# Reading a minibinder's interface with a redoxin domain, mutation by mutation

Our target is a redoxin domain-containing protein from Bacteroidota: MKKYSLIIALLILSFTAFSQHNHQIDTVPAPATRFKSFPPVKLLMPDSSTYFTKDVLPKKTPVLLMVFHPSCEHCQAETENITKNIEKFKGIQIVMSTMVPLFEMKAFMEKYKLASYENIIVAQDYTFFLPPYFQFNNLPFLAFYNKKKKLVSTFGGSLPVDKIVAELRK

Our starting point is a 70-residue minibinder with three helices: RRIRRIFRRKFRLYIRLSRRLDRRLERLLGIGEDSTEEQEEKFMELLRKFRRRLARRIFRDDYYFFYFLA

Predicted starting complex, target first:
Amino acid sequence: MKKYSLIIALLILSFTAFSQHNHQIDTVPAPATRFKSFPPVKLLMPDSSTYFTKDVLPKKTPVLLMVFHPSCEHCQAETENITKNIEKFKGIQIVMSTMVPLFEMKAFMEKYKLASYENIIVAQDYTFFLPPYFQFNNLPFLAFYNKKKKLVSTFGGSLPVDKIVAELRK
Amino acid sequence: RRIRRIFRRKFRLYIRLSRRLDRRLERLLGIGEDSTEEQEEKFMELLRKFRRRLARRIFRDDYYFFYFLA
Repeated sequence: MKKYSLIIALLILSFTAFSQHNHQIDTVPAPATRFKSFPPVKLLMPDSSTYFTKDVLPKKTPVLLMVFHPSCEHCQAETENITKNIEKFKGIQIVMSTMVPLFEMKAFMEKYKLASYENIIVAQDYTFFLPPYFQFNNLPFLAFYNKKKKLVSTFGGSLPVDKIVAELRK
Repeated sequence: RRIRRIFRRKFRLYIRLSRRLDRRLERLLGIGEDSTEEQEEKFMELLRKFRRRLARRIFRDDYYFFYFLA
């Protein structure tokens, strides 16, 4: 086989994985898995004037980072499951982020009464930081951070609440 | 459907260019298994800055197109 045939085969493998997961396959792990610290993201709060950064996270508290889209059915179901079982998230901080315009994010927050939960922060990823940082292609996307704010694992898709909580307690 | 196709192409481009940028920054800053906390902090600082710039160039003010990711 000629050298360029091997290059073509590598490109085909990239396209195959791209079709299954995301836009471009790269053997280098996503930044989130290599650095493991909570993302250095700056998310726009619903008031359109203040920002979430990791500095506001309570100490010694596991964090669920959930990336969602208001029109995503699995995101809607997961949000409903979280809110209906919010007592199981006692001592857990939930950070929900979406890249949609604030008015749609706020409509979603109103629908599920997300502002009424002390341990739920909802904020806009207005710079589109999170997708390439985690290299996800499915929503909801879940990232599990322990008490020391180190990444435990990620999951592309929805999970039962008990599995979410179990993952966060590792 | 027309808008969805345009946004998907822009999003794929953004992801591809972001991954290339990440790899270049990692090599330039010596990021790897033995990298220091200072190197990693600098990498994260630059990553955040360049991601913002790249997103603005590709999406400009068309945030509403993001609807079509889900």

The site centres on a stretch of the target rich in rings: F128, F129, P131, P132 and Y133. Beside it lie target F35 and P40, along with the polar D26, R34 and Q135. The binder's first two helices cover most of this surface, while the third touches target F128 and reaches toward H69.

Everything we will see is computed rather than measured, both the structures and the changes in binding, which reflect a model's assessment of each interface. Each variant is built on the best design so far, the incumbent, and compared with it.

## 1. R48V, F59Y, F66S

The R48V, F59Y, F66S variant is predicted to bind the target worse. In the starting design, R48 on helix 2 hydrogen-bonds to the backbone of target P40 and lies against F129, while binder F59 and F66 both touch target F128. Valine cannot make that side-chain bond, and serine offers little nonpolar surface. But the model cannot place this variant reliably, so these are only possible causes. We keep the starting design.

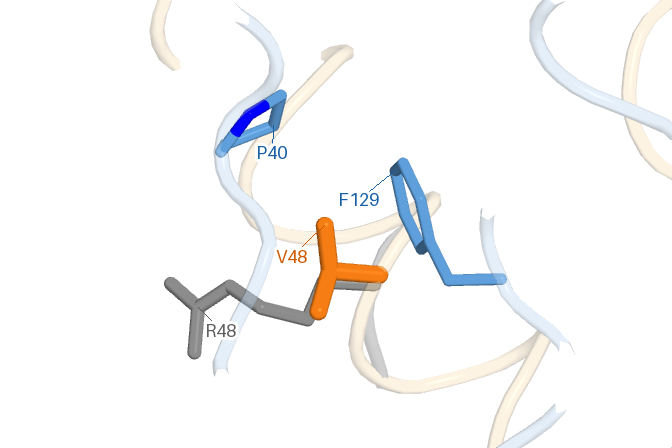
R48V near target P40 and F129, laid onto the earlier pose, with the old side chain gray, the new one orange and target residues blue. The close-ups each come from a single predicted structure, whose polar contacts are dashed; a bond that most other predictions lack is treated as absent in the text.

## 2. S18Q, D22Q, R52K

If the binder takes on S18Q, D22Q and R52K, its engagement with the target will likely be impaired. On helix 1, S18 sits against target P132 and D22 grazes P31; on helix 2, R52 rests on target T127. Glutamine may be too large for the serine's space, but with no trustworthy pose we cannot check. The incumbent stays.

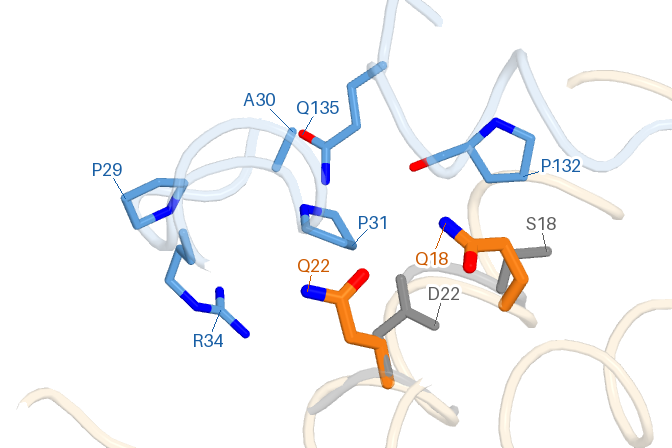
D22Q and S18Q, laid onto the earlier pose, near target P31, R34, P132 and Q135.

## 3. R48L, R51M, Y63V, Y67D

This variant, with R48L, R51M, Y63V and Y67D, shows reduced binding in the prediction. The two helix 2 arginines hydrogen-bond to the target backbone at P40 and F129, which leucine and methionine side chains cannot do. Helix 3 also gives up the rings that meet target F128 and E104. The new placement is too uncertain to apportion blame, and we drop all four mutations.

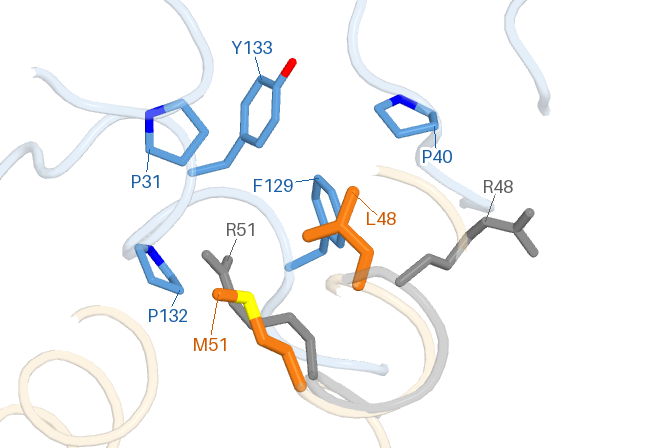
R51M and R48L, laid onto the earlier pose, beside target P40, F129 and P132.

## 4. Y14R, E26R, Y67F, A70K

With Y14R, E26R, Y67F and A70K applied, binding is predicted to fall. On helix 1, we remove a ring lying on target F128 and P132, and replace the salt-bridge partner of target R34 with a like charge. At the binder's far end, Y67F removes the hydroxyl that could account for the bond to target E104, and A70K adds bulk beside target H69. Any of these might matter, but no dependable pose emerges. The starting design remains the incumbent.

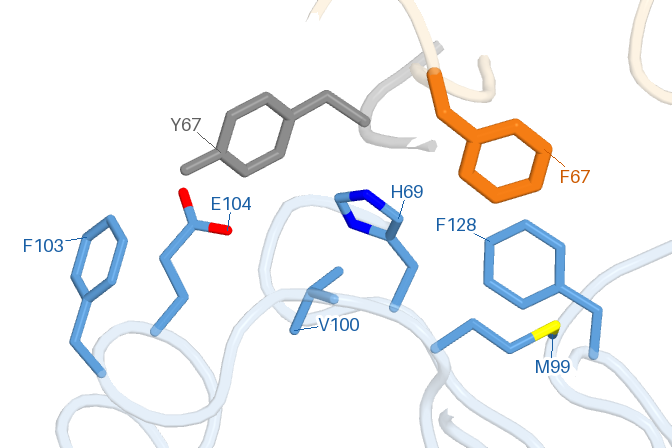
Y67F, laid onto the earlier pose, near target H69, E104 and F128.

## 5. E37D, R51Y, Y64K

For E37D, R51Y and Y64K, the predicted effect on affinity is beneficial. Only position 51, on helix 2, is in regular contact with the target. Tyrosine gives up the arginine's bond to the backbone of target F129 but still lies against F129 and P132, a nonpolar surface that plausibly suits an uncharged residue. Elsewhere, binder R19 trades its salt bridge with target D26 for contacts with V28 and P31. All three mutations carry forward.

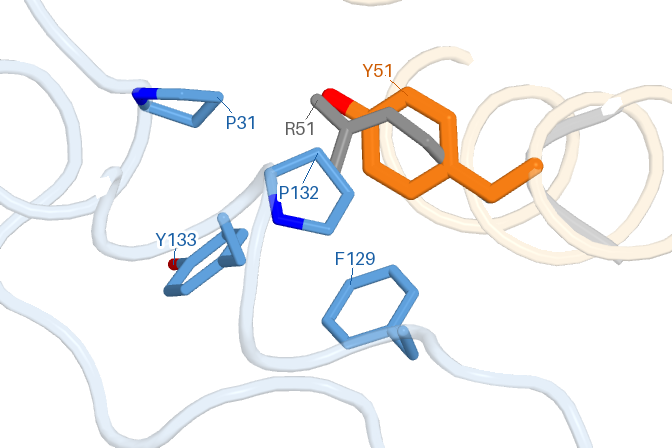
R51Y beside target F129 and P132, with the old binder laid onto the new pose.

## 6. F11Y, E40R

The F11Y, E40R variant is expected to bind the target better. On helix 1, tyrosine keeps the ring against target P131 and adds a hydrogen bond to the backbone of F136. On helix 2, E40 only brushes target F35, and R40 makes no lasting contact. The added hydroxyl is the likelier explanation, though we never see it tested alone. This becomes the incumbent.

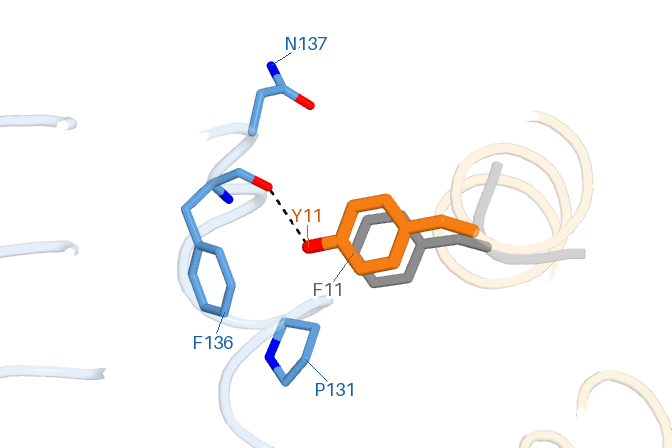
F11Y beside target P131, F136 and N137.

## 7. G32T, F65D, Y67S

If the binder takes on G32T, F65D and Y67S, its engagement will likely be preserved. Loop position 32 stays clear of the target. On helix 3, D65 just reaches target H69, while S67 keeps H69 but loses the tyrosine's contacts with S71 and C72. Those contacts appear dispensable. With no clear gain, we keep the incumbent.

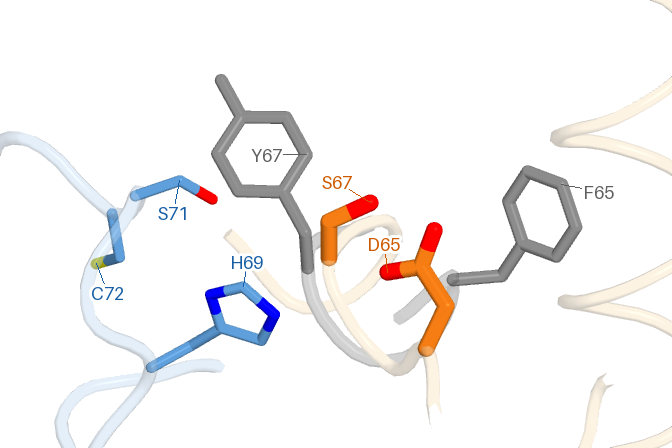
Y67S and F65D near target H69, S71 and C72.

## 8. L47F, R48S, Y51I, R52P

The L47F, R48S, Y51I, R52P variant shows improved binding in the model. All four mutations lie on helix 2, and the binder settles differently. L47 only skims target F129, whereas F47 meets P31, F129 and P132, so the larger ring seems to fill a nonpolar space. I51 retains target F129 and P132. S48 and P52 lose the arginines' hydrogen bonds to the target backbone, while binder D22 gains a salt bridge with target R34. We carry all four forward without knowing that each helps.

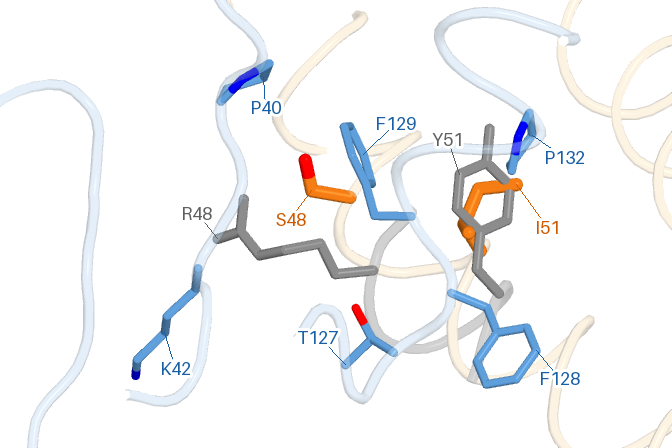
Y51I and R48S near target P40, T127, F129 and P132.

## 9. Y14W, S48F, A55Y, A70S

With Y14W, S48F, A55Y and A70S applied, predicted binding is greatly reduced. W14 loses the tyrosine's bond to the backbone of target F128. On helix 2, F48 reaches target F129 and Y133, and Y55 puts a ring against F128. Meanwhile binder F47 loses target F129, and binder F59 and F66 lose F128. The terminal residue merely moves from target H69 to C72. Three enlarged side chains may be crowding out established contacts. The incumbent stands.

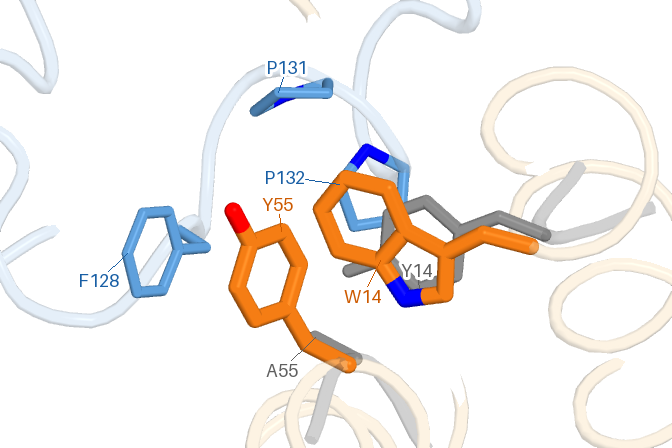
Y14W and A55Y around target F128, P131 and P132, with the old binder laid onto the new pose.

## 10. M44N, F47L

For M44N and F47L, the expected effect on affinity is strongly detrimental. On helix 2, M44 spans target F35, P40 and Y133, but the shorter, polar asparagine keeps only P40. L47 keeps target P31 and lets go of F129 and P132, and the binder repositions. Together the mutations appear to hollow out the nonpolar centre of the interface. We keep neither.

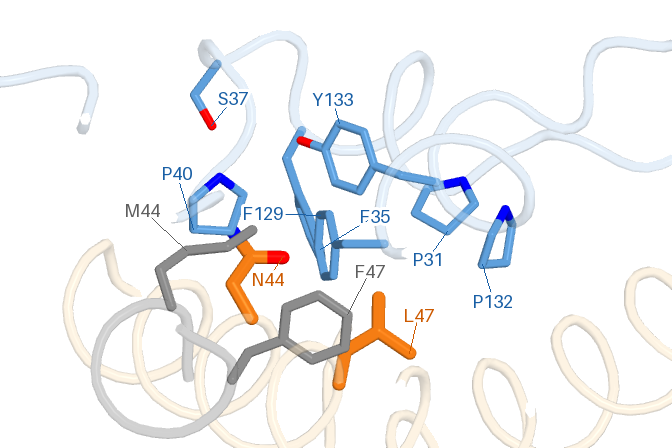
M44N and F47L among target P31, F35, P40, F129, P132 and Y133.

## 11. S48R, F66M

The S48R, F66M variant is predicted to bind the target better. Restoring arginine on helix 2 turns a glancing touch on target P40 and F129 into fuller contact, probably through its long side chain. On helix 3, M66 keeps the phenylalanine's contacts with target M99 and F128 and adds a hydrogen bond from its backbone to H69. Either could contribute, and both enter the incumbent.

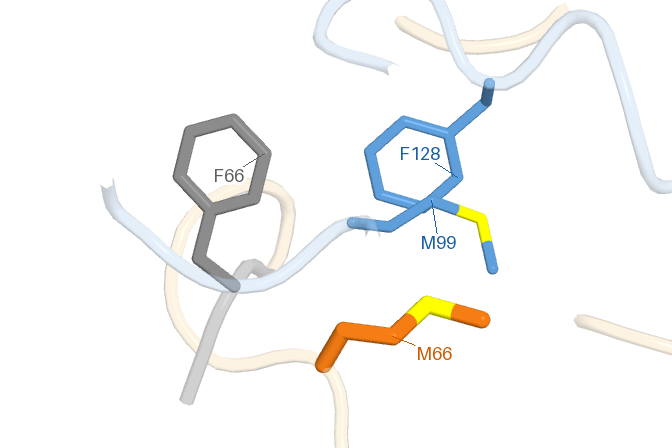
F66M beside target M99 and F128, with the old binder laid onto the new pose.

## 12. R19N, F47L, I51L

If the binder takes on R19N, F47L and I51L, its engagement will likely be severely impaired. On helix 1, N19 still hydrogen-bonds to target Q135 but loses D26. On helix 2, L47 has no persistent contact, and L51 keeps target F129 without P132. The binder sits differently, too. F47L is common to this variant and variant 10, which casts suspicion on it without isolating it. The incumbent is unchanged.

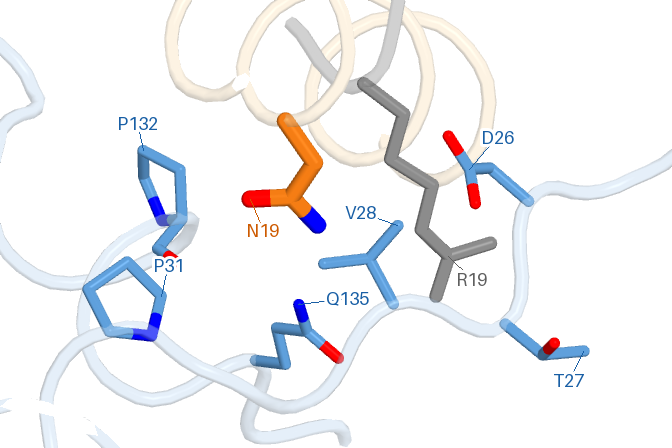
R19N near target D26, V28 and Q135.

## 13. Y67W, F68K, L69I, A70R

The Y67W, F68K, L69I, A70R variant shows essentially unchanged binding in the prediction. These mutations rebuild the end of helix 3 and the tail, and the binding position moves. Residue 69 leaves target F136 and L139 for Y126, which W67 also meets, while K68 and R70 make only faint contacts. This end of the binder seems able to swap partners at little cost. We stay with the incumbent.

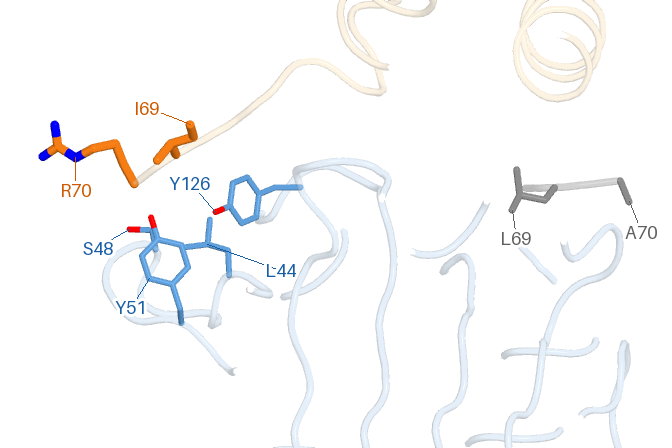
L69I and A70R near target L44, S48, Y51 and Y126, with the old binder laid onto the new pose.

## 14. Y11H, F47L, R48M

With Y11H, F47L and R48M applied, binding is expected to drop sharply. We are altering the tyrosine that meets target P131 and F136, the central ring of helix 2, and the arginine against target P40 and F129. Histidine may not reach as far as tyrosine's hydroxyl, and F47L is again a suspect. The model finds no convincing placement, however, so the cause stays open. We discard the variant.

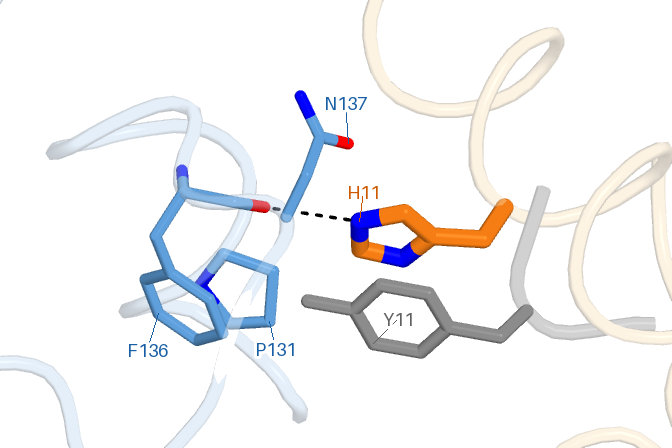
Y11H near target P131, F136 and N137.

## 15. I15L, Y67S

For I15L and Y67S, the computed effect on affinity is beneficial. On helix 1, leucine keeps target P131 and adds Q135. The binder adjusts its position, and its S18 gains a hydrogen bond to target Q135. On helix 3, serine gives up a marginal contact with target H69. Since Y67S was part of the neutral variant 7, leucine's different branching is the more appealing explanation, though unproven. Both mutations carry forward.

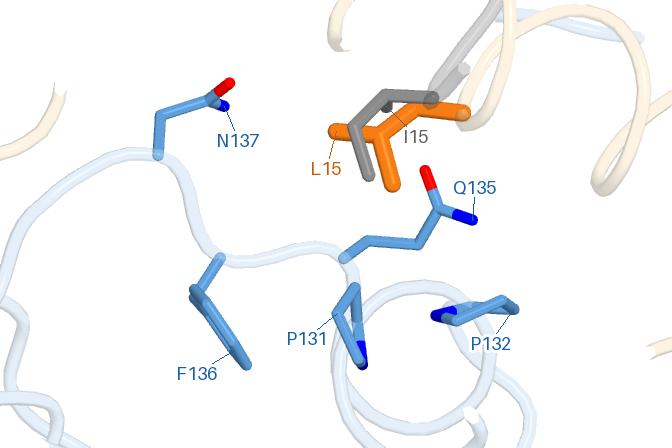
I15L beside target P131, P132 and Q135.

## 16. R1N, Y14F

The R1N, Y14F variant is predicted to bind about as well. The binder's first residue is away from the target either way. On helix 1, F14 loses the hydrogen bond to target F128 but keeps its ring against F128 and P132. This suggests that the ring's fit matters more than the hydroxyl, and that the missing bond alone is unlikely to explain variant 9. The incumbent remains.

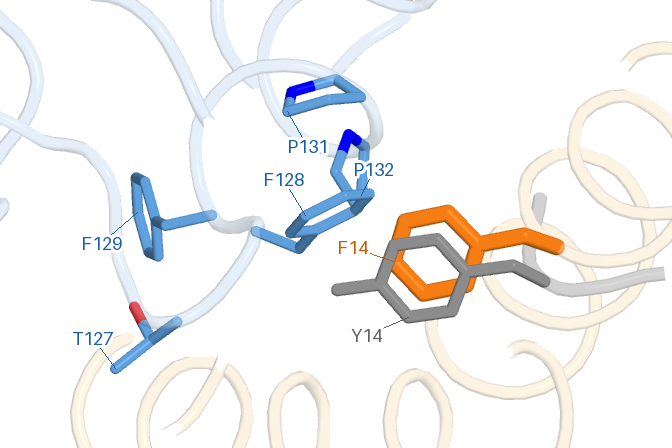
Y14F beside target F128, P131 and P132.

## 17. M44N, I51Y

If the binder takes on M44N and I51Y, its engagement will likely be much weaker. On helix 2, N44 again loses target F35 and Y133, and Y51 touches P132 but not F129. Tyrosine at 51 was part of a predicted gain in variant 5, so M44N is the stronger suspect, although tyrosine may fit less well now that F47 is its neighbour. We keep the incumbent.

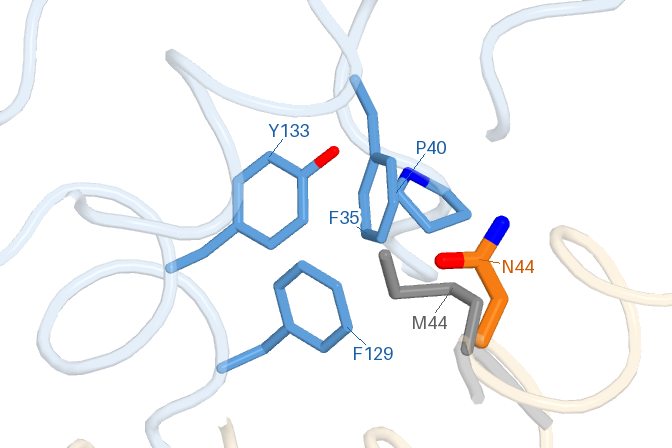
M44N among target F35, P40, F129 and Y133.

## 18. R12Q, R19Q, G32T

The R12Q, R19Q, G32T variant shows about the same binding in the model. On helix 1, Q19 loses the salt bridge with target D26 and the contact with I25, but keeps its bond to Q135. Q12 gains a hydrogen bond to target N137, and loop position 32 remains out of contact. Either the salt bridge matters little or the new bond compensates. The incumbent stays.

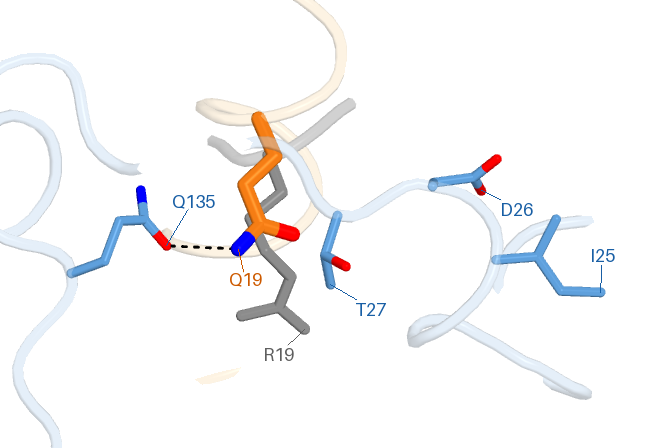
R19Q near target I25, D26 and Q135.

## What this target wants

The best design overall is variant 15, predicted to bind far better than the start and with a confidently modelled interface: RRIRRIFRRKYRLYLRLSRRLDRRLERLLGIGEDSTDEQREKFMELFRKFIPRLARRIFRDDYKFMSFLA

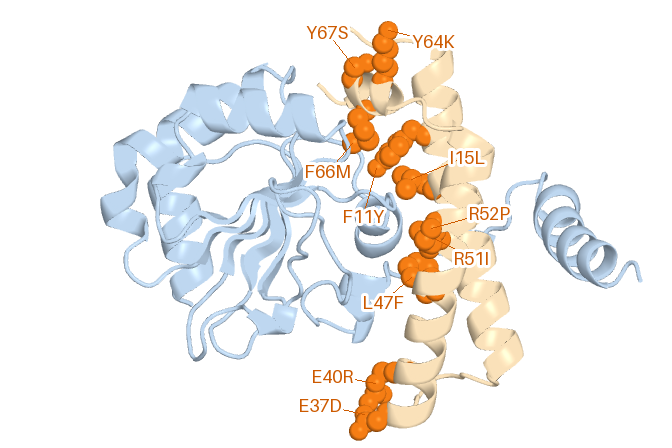
The final complex, with the target pale blue, the binder pale orange and side chains that differ from the start as orange spheres.

Most of our lessons come from combined mutations, so they are inferences. On helix 2, the predictions favor a nonpolar centre: M44 across target F35, P40 and Y133, F47 against P31, F129 and P132, and I51 against F129 and P132. At binder position 48 they favor arginine, which reaches the backbone of target P40. Serine is tolerated there, while every nonpolar replacement appears in a variant predicted to be worse.

On helix 1, they favor Y11, with its ring on target P131 and its bond to the F136 backbone, a tyrosine or phenylalanine at 14, and leucine at 15. Polar residues line the edge: binder S18 and R19 bond to target Q135, with glutamine also acceptable at 19, and binder D22 and E26 pair with target R34. The binder's last few residues appear forgiving.

The predictions argue against asparagine at binder position 44, going back to leucine at 47, and adding several bulky rings at once around target F128 and F129. They favor nonpolar side chains sized to fit the target's rings and prolines, with hydrogen bonds around the rim.